The starting design is a nanobody of 118 residues, modelled against a DUF4367 domain-containing protein from Blautia.

Target, possibly a single domain of the protein: MSFDYQKNGDVVSFEQQKFNSKLIPSGDIIATVNGTNLYYVHYINKVVSDDYELTEQDKKDQASGKLVFSYDDSASQIDVSQVQSVNWNKDDIQYDLLQIDGKLSAGELADMAKEVINNRR

Starting binder: QVQLVESGGGLVRPGGSLRLSCAASGSIFSKLVFGWYRQAPGKQRELVARISTKGNTYYADSVKGRFTISRDNAKNAVYLQMNSLKPEDTAVYYCNAYLEGSPGWQYWGQGTQVTVSS

Structure prediction before any mutation:
């Protein structure tokens, strides 16, 4: 299930899905709300065709977590976007607040996550 | 649902070899990016090797030329061949995976101990 929020002219996507206990949020813990840790990730996503060959820099950036690839065999050119998200799990549900090519800070996304956690009771 | 189970760790003398295996359950194996991480006591977990959904590989400088990551989509398995082992390779080795394009949530195995000692 997903919803979009507006904040200062930016769109922030909220997503939730059933938690898999083997699936762990990645990234840095940037806050804790009522015992729930908020995890922050920031990376570049490249959408590429199936025959795209990673450069040596691509391999390093993927290894460091700066870069991920998505494969779309209909892609005729590389689409690049910046992704930020704040992620958490609670009561067997995975939550994501993510922004694509947006201007909100990690702290601003965390504040939105705190509002979501406090208002869903 | 994906579960990762490592095997193949053990005690080996310097200069020896080990092959680690990571068995992955689930129908999305071919869509996962896999990595091997290691963590020695008192140290941070570090990436050792990664293999993309298309088979592109990356190696940390400390293992380059000695370790080889590979994947077998027919067997739902990922391997780490470790040659010319050194005492500094002693660590718990973890298999790791994430769905391509979605690194914010990752799967981890329980780990397998590798000890390189005379």

Numbering runs sequentially along each chain, without an antibody scheme. All structures and binding outcomes here come from computation, not experiment.

The binder's CDR3 lies along a target loop, where Pro103, Gly104 and Gln106 make backbone hydrogen bonds with the target's Ile24 and Ser26. The binder's Trp105 sits between that loop and nearby strands, with Tyr107 beside it. CDR2 meets the helix carrying the target's Lys59 to Ala63 and reaches its Asp50 and Tyr71. At the edges, the binder's framework residues Gln1, Leu47 and Trp108 touch the target's Asn20, Ala63 and Ile24, respectively.

Each round makes one or two swaps in the baseline, the best design so far, which is initially the starting binder.

Problem: What does G101S+Y107W do? In CDR3, Gly101 grazes the target's Tyr43, Asn45 and Val68 to Ser70, while Tyr107 packs against its Lys22 and Leu23.

Solution: The variant is far inferior by the score and has no reliable pose. The larger indole may fit poorly against the target loop, but its effect cannot be separated from the serine's.

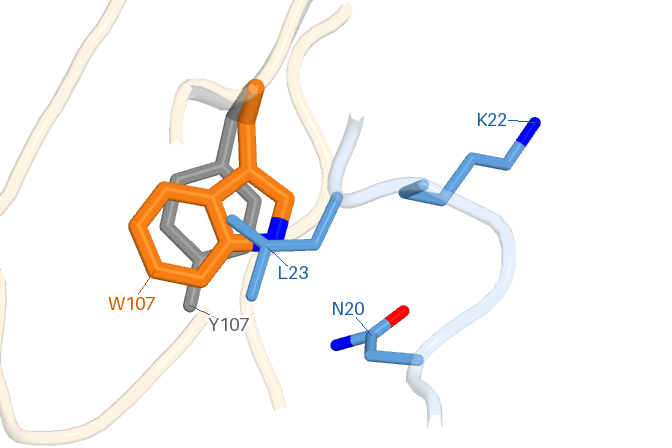
Y107W is overlaid on the baseline pose near Asn20, Lys22 and Leu23, with the old side chain gray, the new one orange and target residues blue. In every panel, a dashed line is a polar contact in that particular model; the description keeps to bonds found in a majority of the models.

Problem: How does G104F+Y107F fare? Gly104 hydrogen-bonds through its backbone to the target's Ser26, and Tyr107 rests on its Lys22 and Leu23.

Solution: Predicted binding is much weaker, and the model cannot place the binder with confidence. Either the added ring at 104 or the missing hydroxyl at 107 could be responsible.

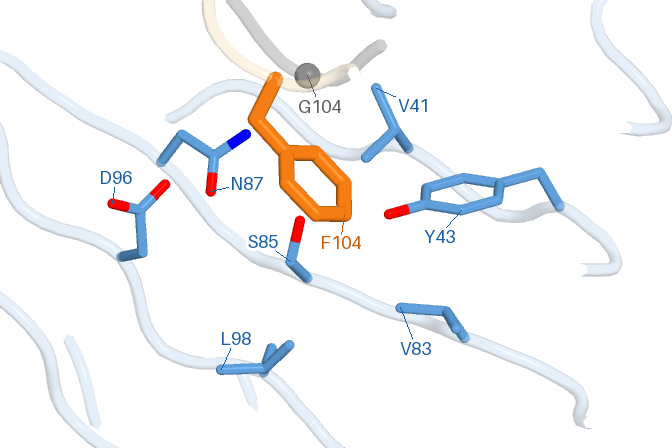
G104F is laid onto the baseline pose near the target's Val41, Tyr43, Asn87 and Asp96.

Problem: In CDR2, Lys54 forms a salt bridge with the target's Asp50 and packs against its Tyr71, while CDR3's Tyr107 lies on its Lys22 and Leu23. What follows from K54R+Y107D?

Solution: The pair is expected to reduce affinity sharply, and no dependable pose emerges. Arginine keeps the positive charge, whereas aspartate replaces a packing ring with a small acid. That makes position 107 the likelier cause, though neither swap is isolated.

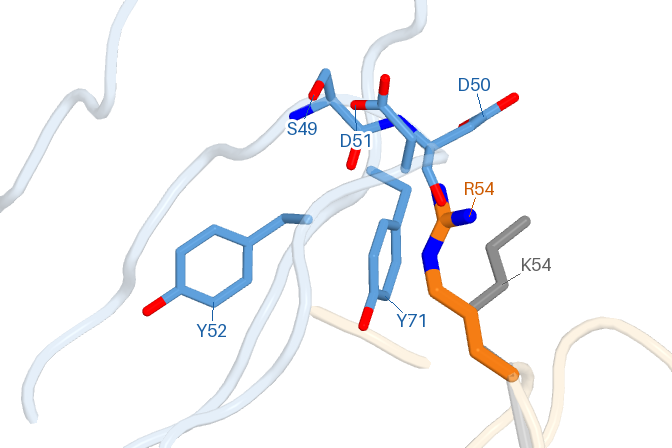
K54R is superimposed on the baseline pose beside the target's Asp50, Asp51 and Tyr71.

Problem: Tyr58 in CDR2 lies against Lys59, Lys60 and Ala63 of the target helix. What is the effect of Y58D?

Solution: This variant is predicted to bind far more weakly, and its placement is uncertain. An acid might seem a natural partner for lysines, but the ring probably serves by covering their hydrocarbon stems and the alanine, which aspartate cannot do.

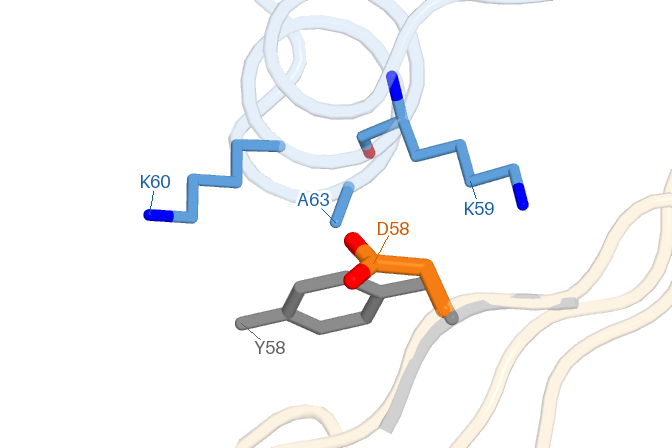
Y58D is overlaid on the baseline pose with the target's Lys59, Lys60 and Ala63.

Problem: What happens with Y107F alone, at the ring that packs against the target's Lys22 and Leu23?

Solution: It is far inferior by the score, with no trustworthy pose. Only a hydroxyl is removed, and the modelled contacts do not explain why that matters so much. This swap alone could account for the second round's result, so that round says little about position 104.

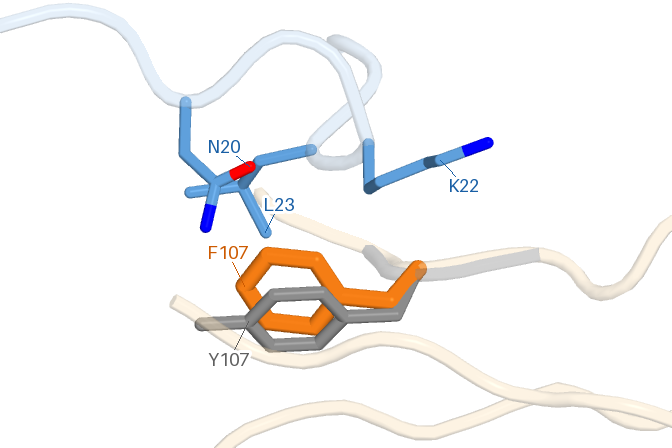
Y107F is laid onto the baseline pose near the target's Asn20, Lys22 and Leu23.

Problem: Ser52 in CDR2 only brushes the target's Gln62. How does S52N compare?

Solution: It is predicted to bind more tightly and becomes the baseline. Asn52 hydrogen-bonds to the target's Tyr71, suggesting that the longer amide reaches a partner serine cannot. The gain comes even though the binder's Arg50 loses its hold on the target's Gln62 and the binder's Lys54 stops packing against the target's Asp50.

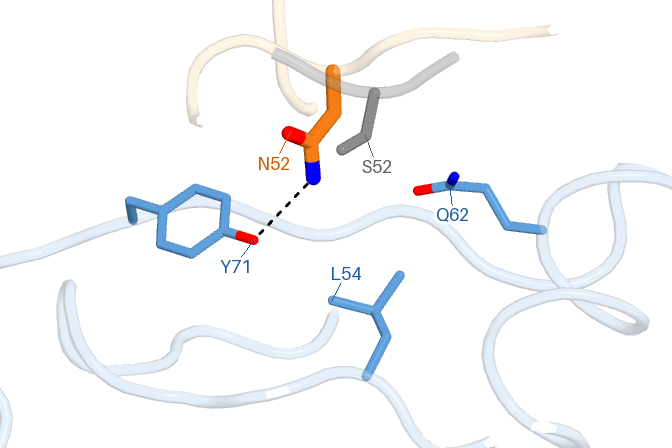
S52N is shown with the target's Leu54, Gln62 and Tyr71.

Problem: Pro103 in CDR3 packs against the target's Tyr43 and Val68, and its backbone hydrogen-bonds to the target's Ser26. What does P103H bring?

Solution: A large drop in affinity is expected, and the binder finds no convincing position. Proline probably both fits this nonpolar patch and holds the loop in shape, and a larger, polar histidine may do neither.

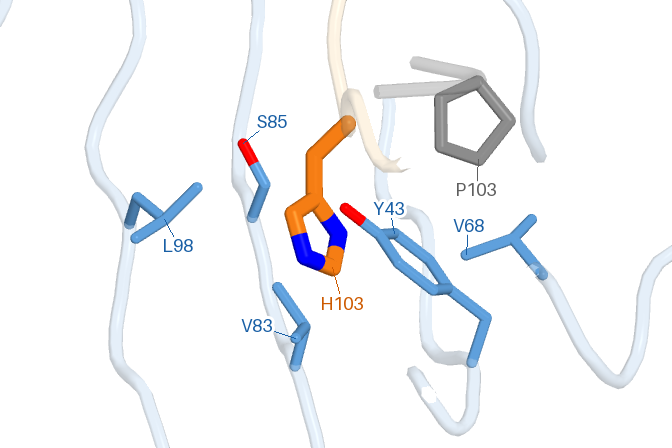
P103H is superimposed on the baseline pose near the target's Tyr43, Val68 and Leu98.

Problem: What comes of S102T, at a CDR3 serine that skims the target's Tyr43?

Solution: The score is essentially unchanged, so the baseline stays. Thr102 makes the same faint contact, while the binder's Glu100 gains packing against the target's Tyr71. The extra methyl group appears to have little to press against.

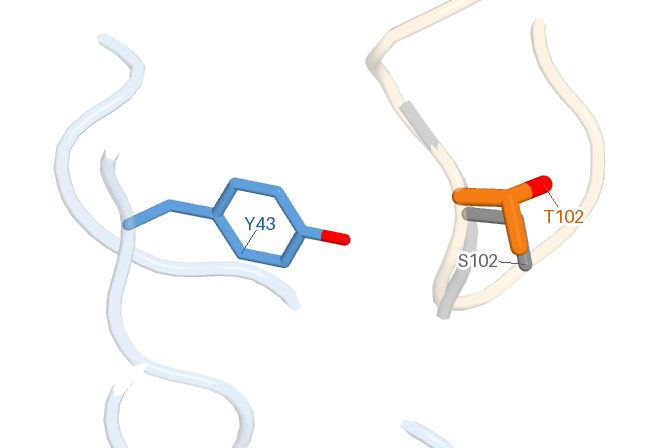
S102T is shown beside the target's Tyr43.

Problem: Trp105 in CDR3 packs against the target's Leu23 to Pro25, Asn87 to Asn89, Gln94 and Asp96, and also hydrogen-bonds to Asp96. How does W105E fare?

Solution: Much weaker binding is predicted, with no credible pose. Glutamate would leave most of this site unfilled and replace a hydrogen-bond donor with a negative charge beside the target's aspartate, which plausibly explains the loss.

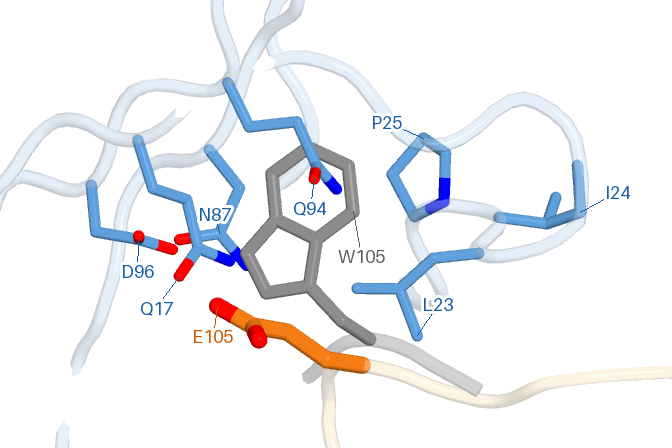
W105E is overlaid on the baseline pose among the target's Leu23, Pro25, Asn87, Gln94 and Asp96.

Problem: Thr53 in CDR2 makes only glancing contact with the target's Tyr71. What does T53S do?

Solution: The swap is inferior by the score. Ser53 still grazes Tyr71, but the binder's Glu100 loses its packing against the target's Ser70 and its hydrogen bond to the Tyr71 backbone. Threonine's methyl may help position the neighbouring loops.

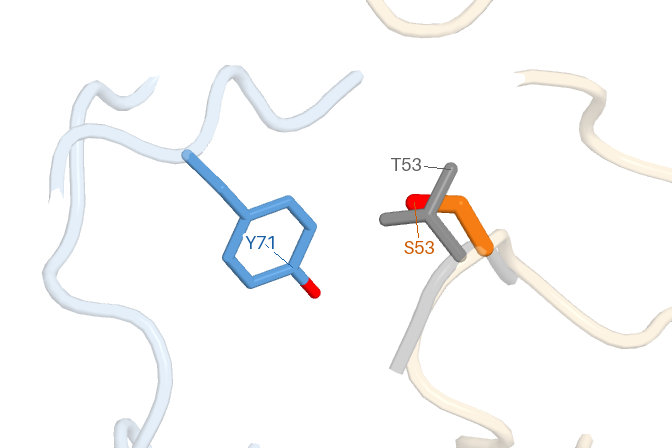
T53S is shown next to the target's Tyr71.

Problem: In the current baseline, Asn56 of CDR2 hydrogen-bonds to the target's Tyr71. What is the result of N56I?

Solution: Predicted affinity holds about level, and the swap is not kept. Ile56 packs against the target's Leu54 instead, so a nonpolar contact seems to compensate for the lost polar one.

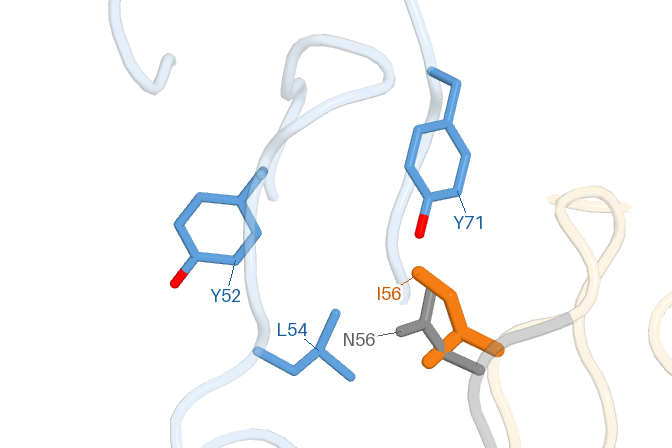
N56I is shown with the target's Tyr52, Leu54 and Tyr71.

Problem: The binder's Arg50, in CDR2, now sits at the fringe of the target's Gln62 and Ala63. How does R50D compare?

Solution: It is expected to enhance affinity and is carried forward. The new aspartate hardly touches those residues either, but the binder's Lys54 regains packing against the target's own Asp50, and the binder's Tyr58 packs against the target's Lys60. Removing a long, positive side chain near a lysine-bearing helix may let CDR2 settle closer.

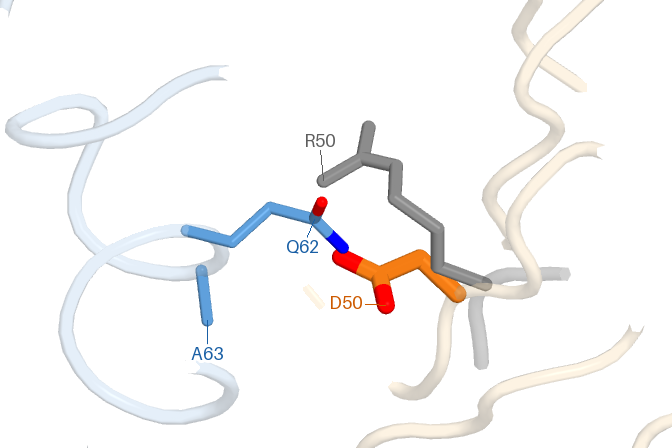
R50D is shown facing the target's Gln62 and Ala63.

Problem: Gly101 now makes a backbone hydrogen bond to the target's Tyr43, and Gly104 keeps its backbone bonds to the target's Ser26. What follows from G101N+G104R?

Solution: The pair is predicted to bind more weakly. Asn101 hydrogen-bonds to the target's Ser70. Arg104 retains the Ser26 bonds, packs against the target's Val41, Ser85, Asp96 and Leu98, hydrogen-bonds to Tyr43 and forms a salt bridge with Asp96. However, the binder's Asn52 loses its bond to the target's Tyr71, and Glu100 loses its contacts with Ser70 and the Tyr71 backbone. Those losses may outweigh the additions.

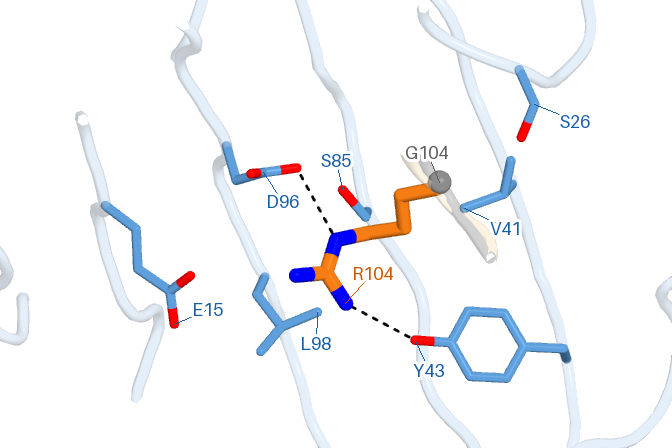
G104R is shown among the target's Ser26, Val41, Tyr43, Asp96 and Leu98.

Problem: What does G104R do alone, replacing the glycine whose backbone bonds to the target's Ser26?

Solution: It scores about the same as the baseline, which stands. Arg104 keeps those bonds, packs against the target's Val41, Tyr43 and Asn87, hydrogen-bonds to Tyr43 and pairs with Asp96, while the binder's Gly101 loses its Tyr43 bond. The previous setback therefore seems to involve Asn101, alone or together with the arginine.

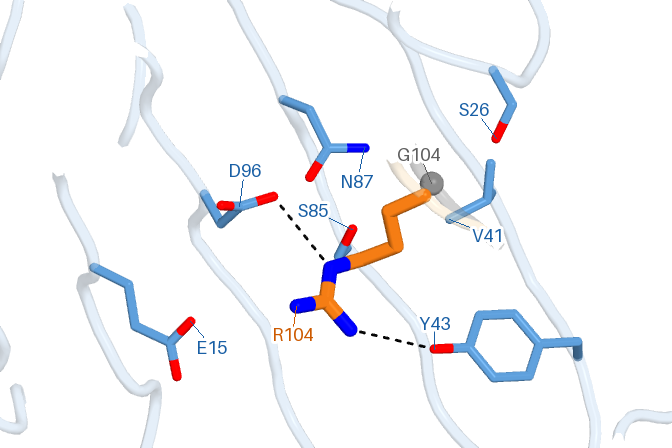
G104R is shown with the target's Ser26, Val41, Tyr43, Asn87 and Asp96.

Problem: Ser102 has no consistent contact with the target in this baseline. What is the effect of S102R?

Solution: No real change in affinity is expected, and serine stays. Arg102 reaches the target's Glu15 to form a salt bridge, but such a pair, if exposed, may barely repay the cost of displacing water and fixing a flexible side chain.

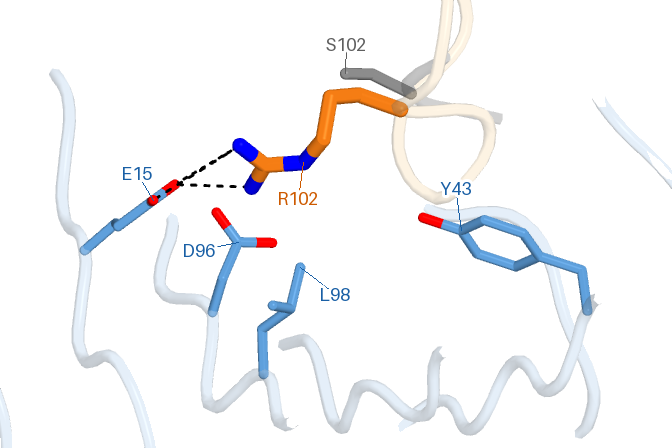
S102R is shown near the target's Glu15, Tyr43 and Asp96.

Problem: How does G104I fare, putting a branched, nonpolar side chain where glycine's backbone meets the target's Ser26?

Solution: The score hardly moves, and the baseline is retained. Ile104 preserves the Ser26 bonds and packs against the target's Val41, Ser85 and Asn87, while the binder's Gly101 again loses its bond to the target's Tyr43. There seems to be room here, but filling it looks like an even trade.

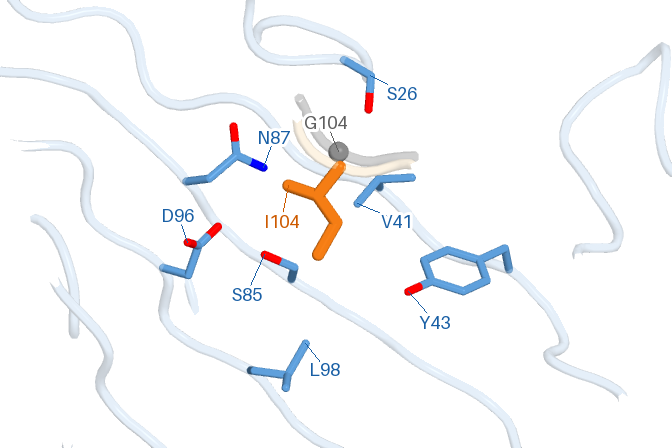
G104I is shown with the target's Ser26, Val41, Ser85 and Asn87.

Problem: The binder's Asp50 lies loosely by the target's Gln62 and Ala63, and Gly101 hydrogen-bonds through its backbone to the target's Tyr43. What comes of D50F+G101N?

Solution: This pair is superior by the score and becomes the baseline. Phe50 packs against Gln62 and Ala63, whereas Asn101 only brushes the target's Tyr43 and Val68 to Ser70. The binder's Asn52 shifts its hydrogen bond from the target's Tyr71 to Gln62, Glu100 also bonds to Gln62, and Asn56 packs against the target's Lys59. The binder's Lys54 and Glu100 lose their packing against the target's Asp50 and Ser70, respectively. A closer fit to the helix is a plausible reason, but neither swap is tested alone, so neither can claim the gain.

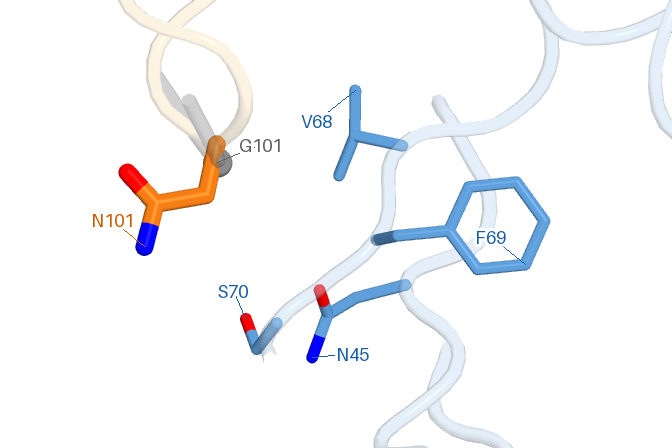
G101N is shown beside the target's Asn45, Val68, Phe69 and Ser70.

Problem: With Phe50 and Asn101 in place, Gly104 still bonds through its backbone to the target's Ser26. What does G104R do in this setting?

Solution: Predicted binding is much the same, and glycine stays. Arg104 keeps the Ser26 bonds, forms salt bridges with the target's Glu15 and Asp96, packs against Val41, Tyr43 and Asn87, and hydrogen-bonds to Tyr43. The binder's Asn101 gains packing against the target's Ser70, while Tyr58 loses it against Lys59. Burying charges may cost as much as these contacts return. Since Asn101 and Arg104 coexist here without penalty, their earlier setback appears to depend on the surrounding design.

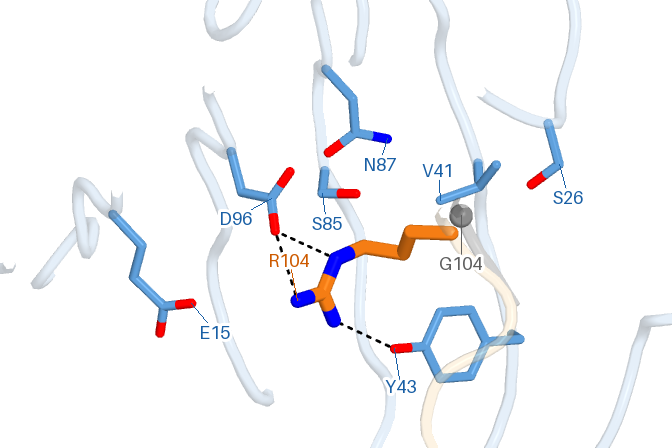
G104R is shown among the target's Glu15, Ser26, Val41, Tyr43, Asn87 and Asp96.

The best design overall carries S52N+R50F+G101N relative to the start, with position 50 passing through aspartate on the way. It is far superior to the starting binder by the score, and its interface is predicted with confidence.

Final binder: QVQLVESGGGLVRPGGSLRLSCAASGSIFSKLVFGWYRQAPGKQRELVAFINTKGNTYYADSVKGRFTISRDNAKNAVYLQMNSLKPEDTAVYYCNAYLENSPGWQYWGQGTQVTVSS

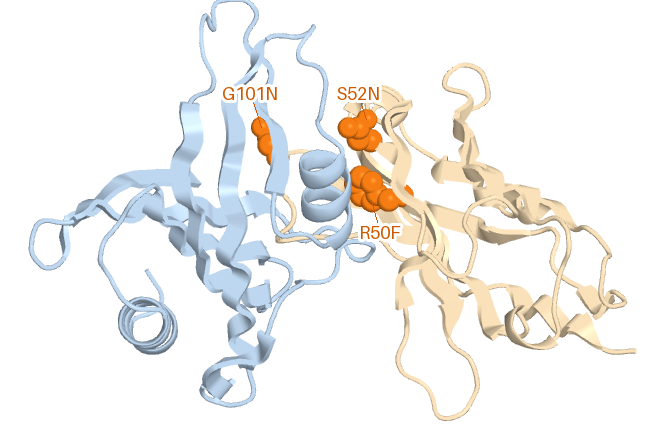
The whole final complex shows the target in pale blue, the binder in pale orange and the side chains that differ from the start as orange spheres.

The predictions favor a binder whose CDR3 runs along the target's Ile24 to Ser26 with its backbone hydrogen bonds intact. They favor proline at binder position 103 against the target's Tyr43 and Val68, tryptophan at 105 to fill the site beside its Asp96, and tyrosine at 107 against its Lys22 and Leu23.

In CDR2, they favor tyrosine at 58 on the target helix, asparagine at 52 to hydrogen-bond with the target's Gln62 or Tyr71, and threonine over serine at 53. Aspartate is preferred to arginine at 50, and phenylalanine there does better still when accompanied by Asn101. Lys54 keeps its salt bridge with the target's Asp50, and Glu100 bonds to the target's Gln62 and Tyr71, though neither binder residue is tested alone.

Binder positions 56, 102 and 104 accept some other side chains without a predicted gain, even when new salt bridges form. The changes to avoid are acids in place of the rings at 58 and 105, histidine at 103, and the loss of even the hydroxyl from Tyr107.